The target was Immunity protein 50 from Bacillaceae, or possibly one domain of it.

Target sequence: MWYENLEENYFLKSLYNEIPKLENIRIEGIYIKEEGRKVTLHFDMPFYAEKPPKKWANLGYNSIALEVDIFDIHSLEMKTLSDTYRGNIEINKDDQGLIEINITGEVTAKIKADAGLIQSINGYINGALEKE

Starting nanobody, numbered sequentially along the chain: ELQLVESGGGLVQAGGSLTVSCAASGDLSVVISMGWSRQAPGKERELVAEIYFSDYIYYADTVKGRFTISRDNAKNTLYLQMNSLKPEDTAMYYCAARVWFDGEDVTHWGQGTQVTVSG

Predicted complex (target, then binder):
């Protein structure tokens, strides 16, 4: 699973019975920082927490956004085909322990790096989900 | 309550070494990471080094190879060993702990300790 190849994944595990695959998710952004040595991925989980923290339930949150940092970039290739942000994220580890990130869909990217970690996990209210 | 107290700052000549320390108290079981940030006059605070709960360590490029972050869990103390110091390393150095509690990601800061590197 994609999260198993990232550092600091145990807080995310606390929110779900089984962490879902990242398929047809909203990708808010892909940020290149530190002169290309770091990439930050901002995206939504495909659905809300099955086991939400008490504060999130009290605030009526219905969505989760992740910030994933990718360190020591070996290669980065990215192409955007439209102004929509839907795609799939796969994260694998090769035989040498490097991580490989493949983004497909309306944005495509291939990233090879030394490491990645889950930098933040934030609940919020997605108004589109309230308009059922 | 989580509290962070830095010590060990001072004046050092360029090329010298210095270790700063951060004593932590309170509930450390909710800590995501601990680290050091620095702020020079007229500049924004920048992350220097960070050690995560998983023992993953991050260094800023400007200090990689010269600085070493470590922690002593028995003493609840975080260290930053700074070698080959440059005048550009002059700053207030802040200890930080990131905490994830009940869905909130909050940074606790110490008061800072001044490091001054003279040429």
């Amino acid at each position: 699973m994609w999260y198993e190849n990232l550092e600091e994944n145990y807080f995310l595990k606390s929110l779900y019975n089984e962490i879902p695959k990242l398929e047809n998710i909203r990708i808010e952004g892909i940020y290149i920082k530190e002169e290309g040595r770091k990439v930050t991925l901002h995206f939504d989980m495909p659905f809300y927490a099955e086991k939400p923290p008490k504060k999130w339930a009290n605030l009526g949150y219905n969505s989760i956004a992740l910030e994933v940092d990718i360190f020591d970039i070996h290669s980065l290739e990215m192409k955007t085909l439209s102004d929509t942000y839907r795609g799939n994220i796969e994260i694998n580890k090769d035989d040498q322990g490097l991580i490989e990130i493949n983004i497909t869909g309306e944005v495509t990217a291939k990233i090879k790096a030394d490491a990645g970690l889950i930098q933040s996990i934030n609940g919020y209210i997605n108004g589109a989900l309230e308009k059922e | 309550e989580l509290q962070l107290v830095e010590s060990g700052g001072g004046l050092v000549q360029a090329g010298g070494s210095l270790t700063v320390s951060c004593a932590a108290s309170g509930d450390l079981s909710v800590v995501i990471s601990m680290g050091w940030s620095r702020q020079a006059p007229g500049k924004e605070r920048e992350l220097v080094a960070e050690i995560y709960f998983s023992d993953y360590i991050y260094y800023a490029d400007t200090v990689k190879g010269r600085f070493t972050i470590s922690r002593d869990n028995a003493k609840n103390t975080l260290y930053l060993q700074m070698n080959s110091l440059k005048p550009e390393d002059t700053a207030m150095y802040y200890c930080a702990a990131r905490v994830w509690f009940d869905g909130e990601d909050v940074t606790h800061w110490g008061q800072g300790t001044q490091v001054t590197v003279s040429g």

Nothing was measured in the laboratory, and every structure and effect on binding was a model's prediction.

The first mutant changed the binder's Tyr58 to Trp and Asp102 to Asn. With both edits, engagement with the target was predicted to be severely impaired. Tyr58, in CDR2, had hydrogen-bonded to target Glu34 and rested against target Phe71. Asp102, in CDR3, had lain against the target's Lys54 and Lys55 and hydrogen-bonded to their backbone. The mutant could not be placed reliably on the target. A bulkier ring or the loss of a negative charge beside two lysines might have been responsible, but the effects could not be separated.

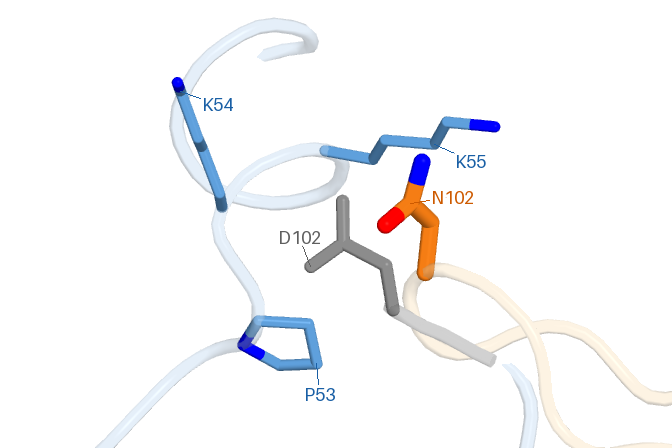
Binder Asp102 to Asn, laid onto the earlier design's pose, with the old side chain gray, the new one orange, and target Pro53, Lys54 and Lys55 blue. The close-ups each come from a single predicted structure, whose polar contacts are dashed; the text counts only contacts that most of the models share.

Changing Phe53 to Arg in CDR2 had the predicted consequence of greatly weakened binding. The phenyl ring had leaned on Tyr10 in a target helix, and with arginine there no dependable complex emerged. The starting design may have relied on that aromatic contact, and it remained the best design so far.

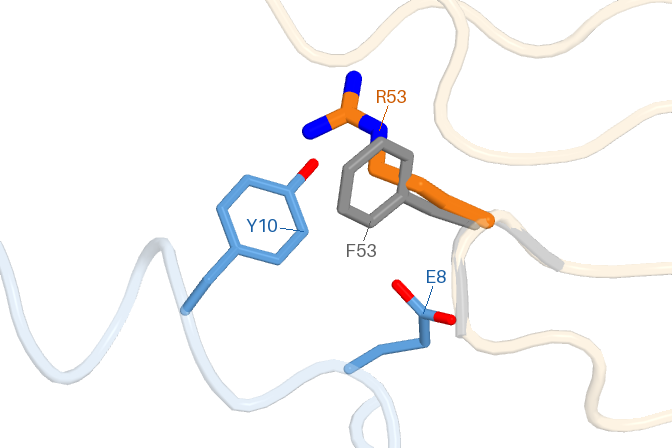
Binder Phe53 to Arg beside target Glu8 and Tyr10.

Another mutant changed Phe101 to Asp in CDR3. This was predicted to help binding. The phenylalanine had made no lasting contact, whereas the aspartate formed a salt bridge with target Lys55 and hydrogen-bonded to it through its own backbone. Its neighbors gained packing too, Trp100 against target Ile121 and Asp102 against target Pro53. A carboxylate apparently suited this lysine-bearing helix better than an idle hydrophobic ring, and the edit was carried forward.

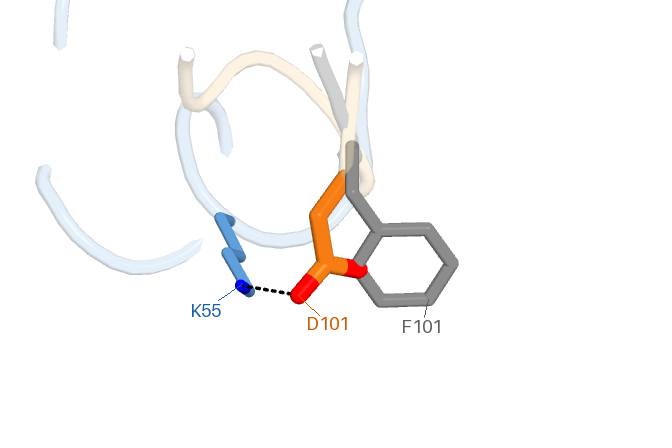
Binder Phe101 to Asp beside target Lys55.

The mutant combining Tyr52 to Thr with Asp102 to Leu was expected to bind far less tightly than the best design so far. Tyr52, in CDR2, had touched the target's Glu8 and Leu117 and hydrogen-bonded to its Gln119. Threonine probably lacked the reach for this, and a leucine side chain could not accept the hydrogen bonds available to Asp102 at the target's lysines. No reliable structure showed which loss mattered more, and neither edit was kept.

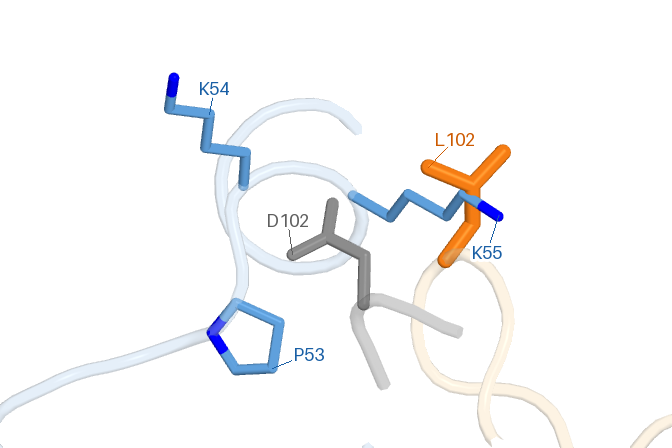
Binder Asp102 to Leu, laid onto the earlier design's pose, with target Pro53, Lys54 and Lys55.

When the binder took on Tyr56 to Phe in CDR2, its predicted engagement was enhanced. Both rings sat against the same target residues, Glu7, Phe71, Ala115 and Leu117, so the contacts alone did not explain the gain. Burying a hydroxyl without a hydrogen-bond partner carries a cost, and removing it may have suited this largely nonpolar patch. Phe56 joined Asp101 in the best design so far.

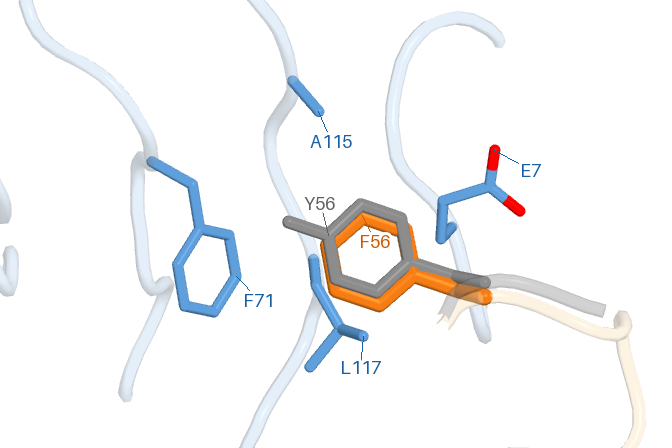
Binder Tyr56 to Phe among target Glu7, Phe71, Ala115 and Leu117.

For Ile32 to Val in CDR1, together with Val106 to Thr in CDR3, the computed consequence was weakened binding. Valine still touched target Phe11, as isoleucine had, and neither residue at binder position 106 held a contact. Elsewhere, binder Asp101 lost its salt bridge to target Lys55, while binder Glu104 came to rest against that lysine. The lost ion pair or the smaller side chain at position 32 could have contributed. Both edits were dropped.

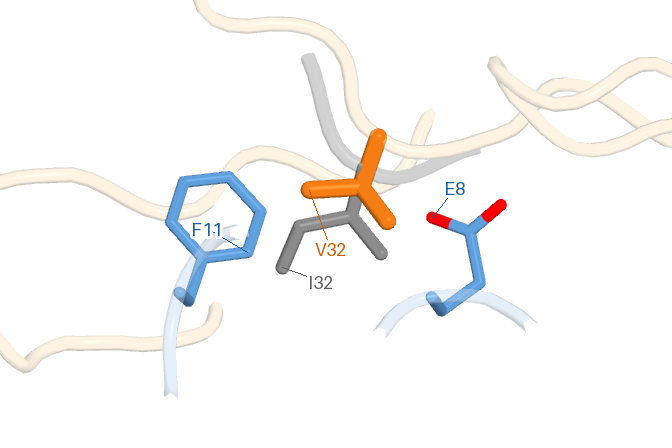
Binder Ile32 to Val near target Glu8 and Phe11.

Next came Phe53 to Arg paired with Tyr58 to Leu. Together they were predicted to help binding, and both were carried forward. Phe53 by then only grazed target Glu8, whereas Arg53 hydrogen-bonded to it through the binder backbone and lay against target Tyr10 and Phe11. Leu58 kept the contact with target Phe71 but gave up the tyrosine's packing and hydrogen bond at target Glu34. Binder Ile32 gained contact with target Glu8, and binder Trp100 with target Trp56. Binder Ser54 lost a side-chain hydrogen bond to target Glu8, and binder Asp61 no longer sat near the like charge of target Glu34.

Arginine's flat, charged end often favors aromatic faces, yet the same edit had fared badly in the starting design. Its value evidently depended on its surroundings, which now included Phe56, Leu58 and Asp101, and neither new edit could take the credit alone.

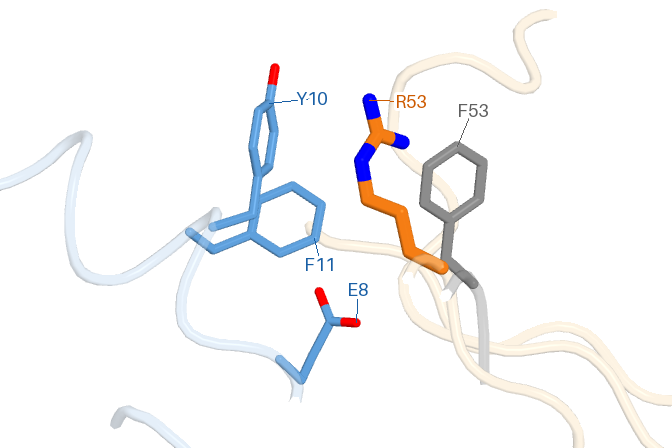
Binder Phe53 to Arg with target Glu8, Tyr10 and Phe11.

The Asp102 to Trp mutant was expected to bind much less tightly than the best design so far. The aspartate had fitted against target Pro53, Lys54 and Lys55, hydrogen-bonding to the backbone of both lysines, and its replacement left no credible bound arrangement. This isolated edit suggested that the site needed a small, negatively charged acceptor, consistent with the earlier mutants containing asparagine or leucine there. Asp102 stayed.

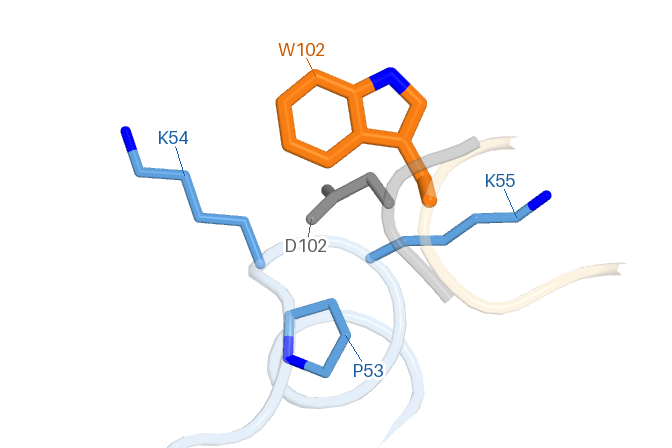
Binder Asp102 to Trp beside target Pro53, Lys54 and Lys55.

With Asp55 to Gly in CDR2, the binder's modelled engagement was essentially preserved. Neither residue made a persistent contact with the target, so this side chain seemed to contribute little despite lying between two interface positions. The edit offered no clear advantage and was not adopted.

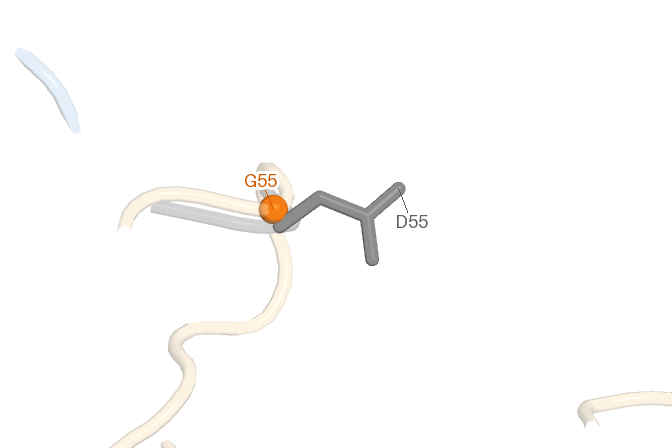
Binder Asp55 to Gly, with no target residue close enough to be drawn.

The predicted consequence of Arg98 to Gly in CDR3 was sharply weakened binding. Arg98 had hydrogen-bonded to both the backbone and the side chain of target Gln119, and glycine made no stable contact. The losses spread to the other binder loops: Tyr52 lost its hydrogen bond to target Gln119, while the packing of Ile32 and the backbone hydrogen bond of Arg53 at target Glu8 both disappeared. The arginine, which was retained, appeared to help seat the wider interface.

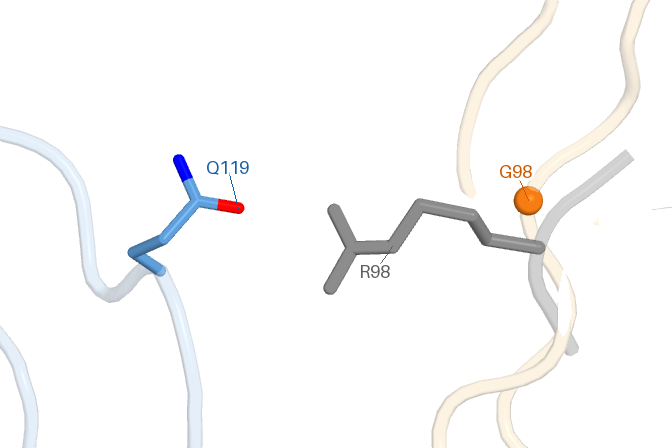
Binder Arg98 to Gly opposite target Gln119.

At the same position came Arg98 to Thr. It hurt predicted binding and was set aside. Threonine held none of the arginine's bonds to target Gln119, and binder Tyr52 again lost its own, but the contacts at target Glu8 survived. That may explain why the penalty was smaller than with glycine. Neither replacement seemed long enough to reach the target strand.

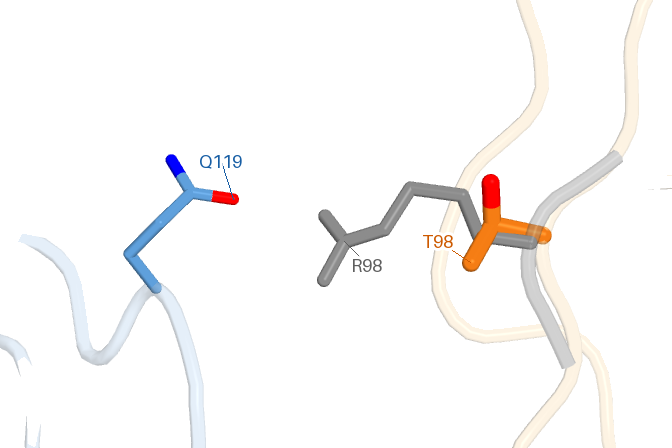
Binder Arg98 to Thr opposite target Gln119.

The Tyr52 to Asn mutant was expected to bind far less tightly than the best design so far. Tyrosine had spanned target Glu8, Leu117 and Gln119, and without it the binder's position became uncertain. Asparagine could form hydrogen bonds, but it presumably lacked the broad ring surface needed against the target's Leu117. The edit was discarded.

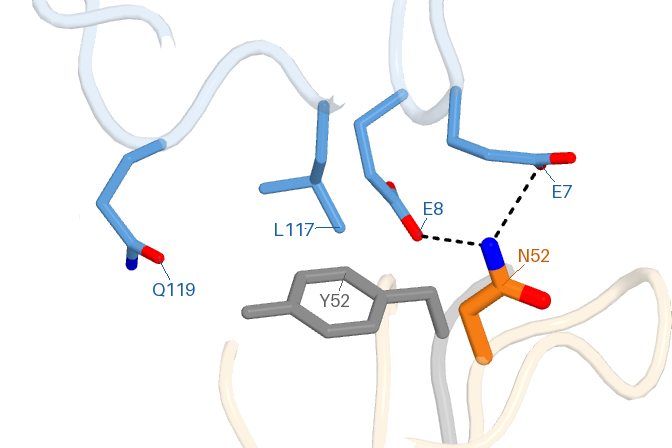
Binder Tyr52 to Asn among target Glu7, Glu8, Leu117 and Gln119.

When the binder took on Arg53 to Met and Glu104 to Arg, its computed engagement was heavily impaired. Arg53 had lain on target Tyr10 and Phe11, and Glu104, in CDR3, had formed a salt bridge with target Lys55. Reversing the charge beside that lysine was a plausible source of repulsion, but no trustworthy complex was obtained and methionine could have shared the blame. Neither edit went forward.

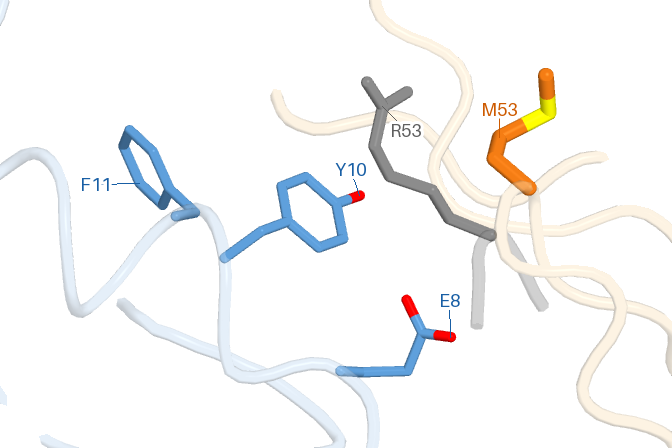
Binder Arg53 to Met near target Glu8, Tyr10 and Phe11.

Changing Ile32 to Arg had the modelled consequence of weakened binding. Isoleucine had touched target Glu8 and Phe11. Arginine kept only the latter contact, while adding hydrogen bonds to the backbone of target Ile118 and Gln119. Those bonds perhaps failed to repay the cost of stripping water from a charged group and immobilizing a long side chain. Ile32 was kept.

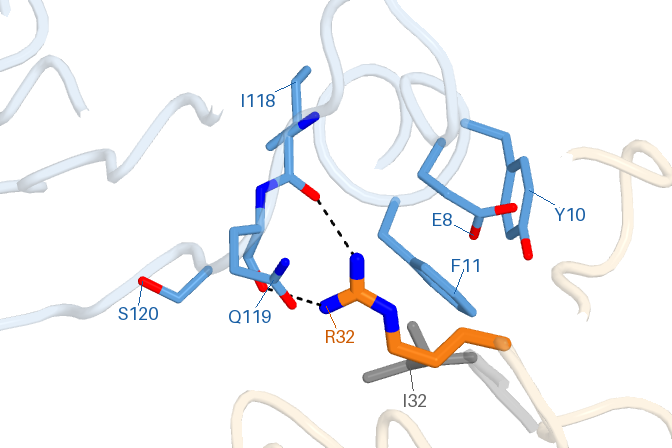
Binder Ile32 to Arg with target Glu8, Tyr10, Phe11, Ile118, Gln119 and Ser120.

A further mutant joined Arg53 to Tyr with Phe56 to His. The pair was predicted to hurt binding greatly and was not retained. Arg53 had engaged target Glu8, Tyr10 and Phe11, while Phe56 had covered the patch around target Phe71, Ala115 and Leu117. Histidine may have been too polar for that patch, or tyrosine a poor fit in arginine's place, but the new contacts could not be determined.

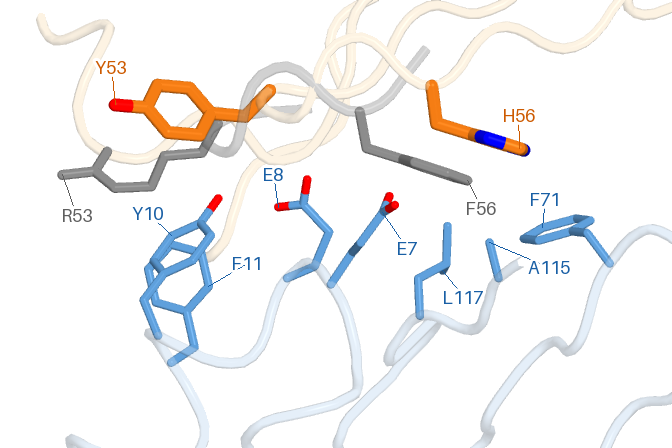
Binder Arg53 to Tyr and Phe56 to His with target Glu7, Glu8, Tyr10, Phe11, Phe71, Ala115 and Leu117.

The mutant carrying Tyr52 to Arg and Arg53 to Leu was expected to bind much less tightly than the best design so far. It replaced both the ring lying on target Leu117 and the side chain lying on target Tyr10 and Phe11, and it yielded no convincing complex. The result agreed with the other losses of a ring at position 52, although leucine's share was unknown. Both edits were rejected.

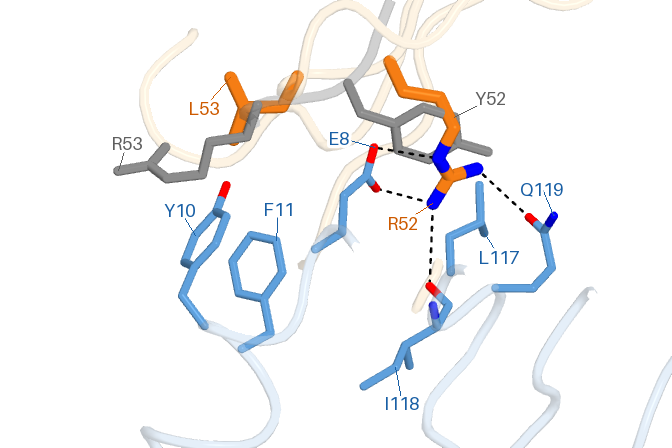
Binder Tyr52 to Arg and Arg53 to Leu with target Glu8, Tyr10, Phe11, Leu117, Ile118 and Gln119.

With Ser54 to Tyr in CDR2, engagement was predicted to be severely impaired. Serine had hydrogen-bonded to target Glu7 through its side chain and to target Glu8 through its backbone. The mutant found no well-defined placement, possibly because so close an approach to the target loop left no room for a ring. Serine remained.

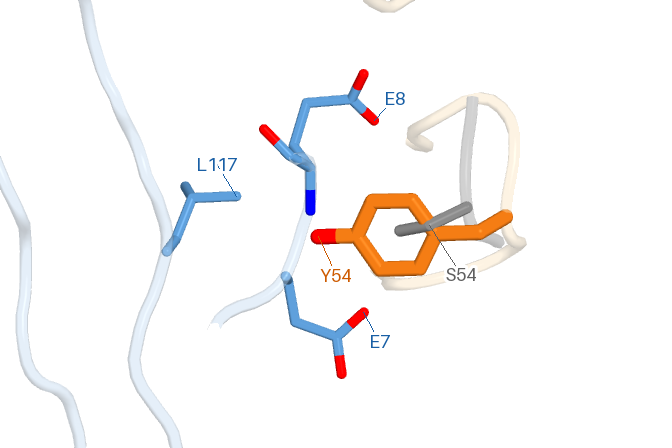
Binder Ser54 to Tyr, laid onto the earlier design's pose, with target Glu7, Glu8 and Leu117.

For Tyr52 to His, the predicted consequence was roughly preserved binding. Histidine stayed against target Leu117 but lost the tyrosine's contact with target Glu8 and its hydrogen bond to target Gln119. Set beside the asparagine result, this suggested that a flat ring on the leucine mattered more than the hydrogen bond. The best design so far was unchanged.

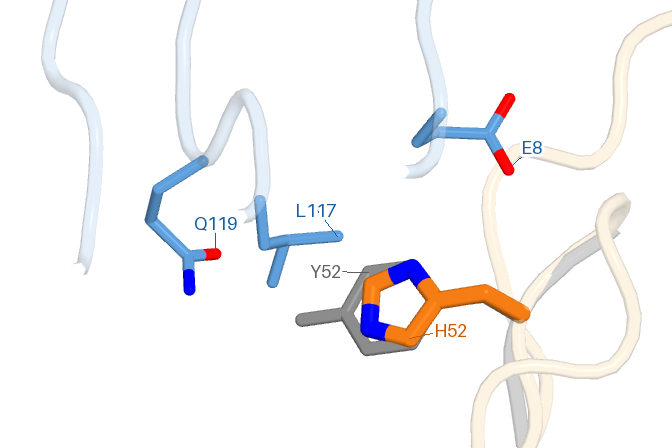
Binder Tyr52 to His beside target Glu8, Leu117 and Gln119.

The highest-ranked design of the series carried Phe53 to Arg, Tyr56 to Phe, Tyr58 to Leu and Phe101 to Asp. It was predicted to bind far better than the start, with moderate confidence in the modelled interface.

Its sequence was: ELQLVESGGGLVQAGGSLTVSCAASGDLSVVISMGWSRQAPGKERELVAEIYRSDFILYADTVKGRFTISRDNAKNTLYLQMNSLKPEDTAMYYCAARVWDDGEDVTHWGQGTQVTVSG

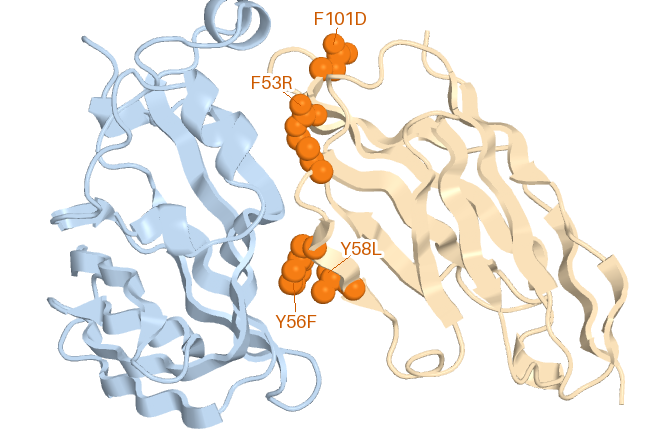
The whole final complex, with the target pale blue, the binder pale orange and the side chains that differ from the start as orange spheres.

The predictions favored a binder that met this target mainly through CDR2 and CDR3. Against the target's nonpolar strand residues Phe71, Ala115 and Leu117, they preferred a ring at binder position 52, either tyrosine or histidine, and phenylalanine over tyrosine at 56. Leucine at 58 and arginine at 53 were favored as a pair, with Phe56 and Asp101 already present. A small hydrogen-bonding serine at 54 suited the target's Glu7 and Glu8, while binder Ile32 and Trp100, the latter never varied, covered target Phe11. In CDR3, the predictions favored the long hydrogen-bond donor Arg98 at target Gln119 and acidic residues facing the target's Lys54 and Lys55, with direct evidence for Asp101 and Asp102 and more tentative support for Glu104.

They disfavored shortening binder residue 98, removing the ring at 52, placing bulk at 54 or 102, and putting arginine at 32. Mutants that removed or reversed the negative charge at 102 or 104 all ranked far lower, though most carried a second edit.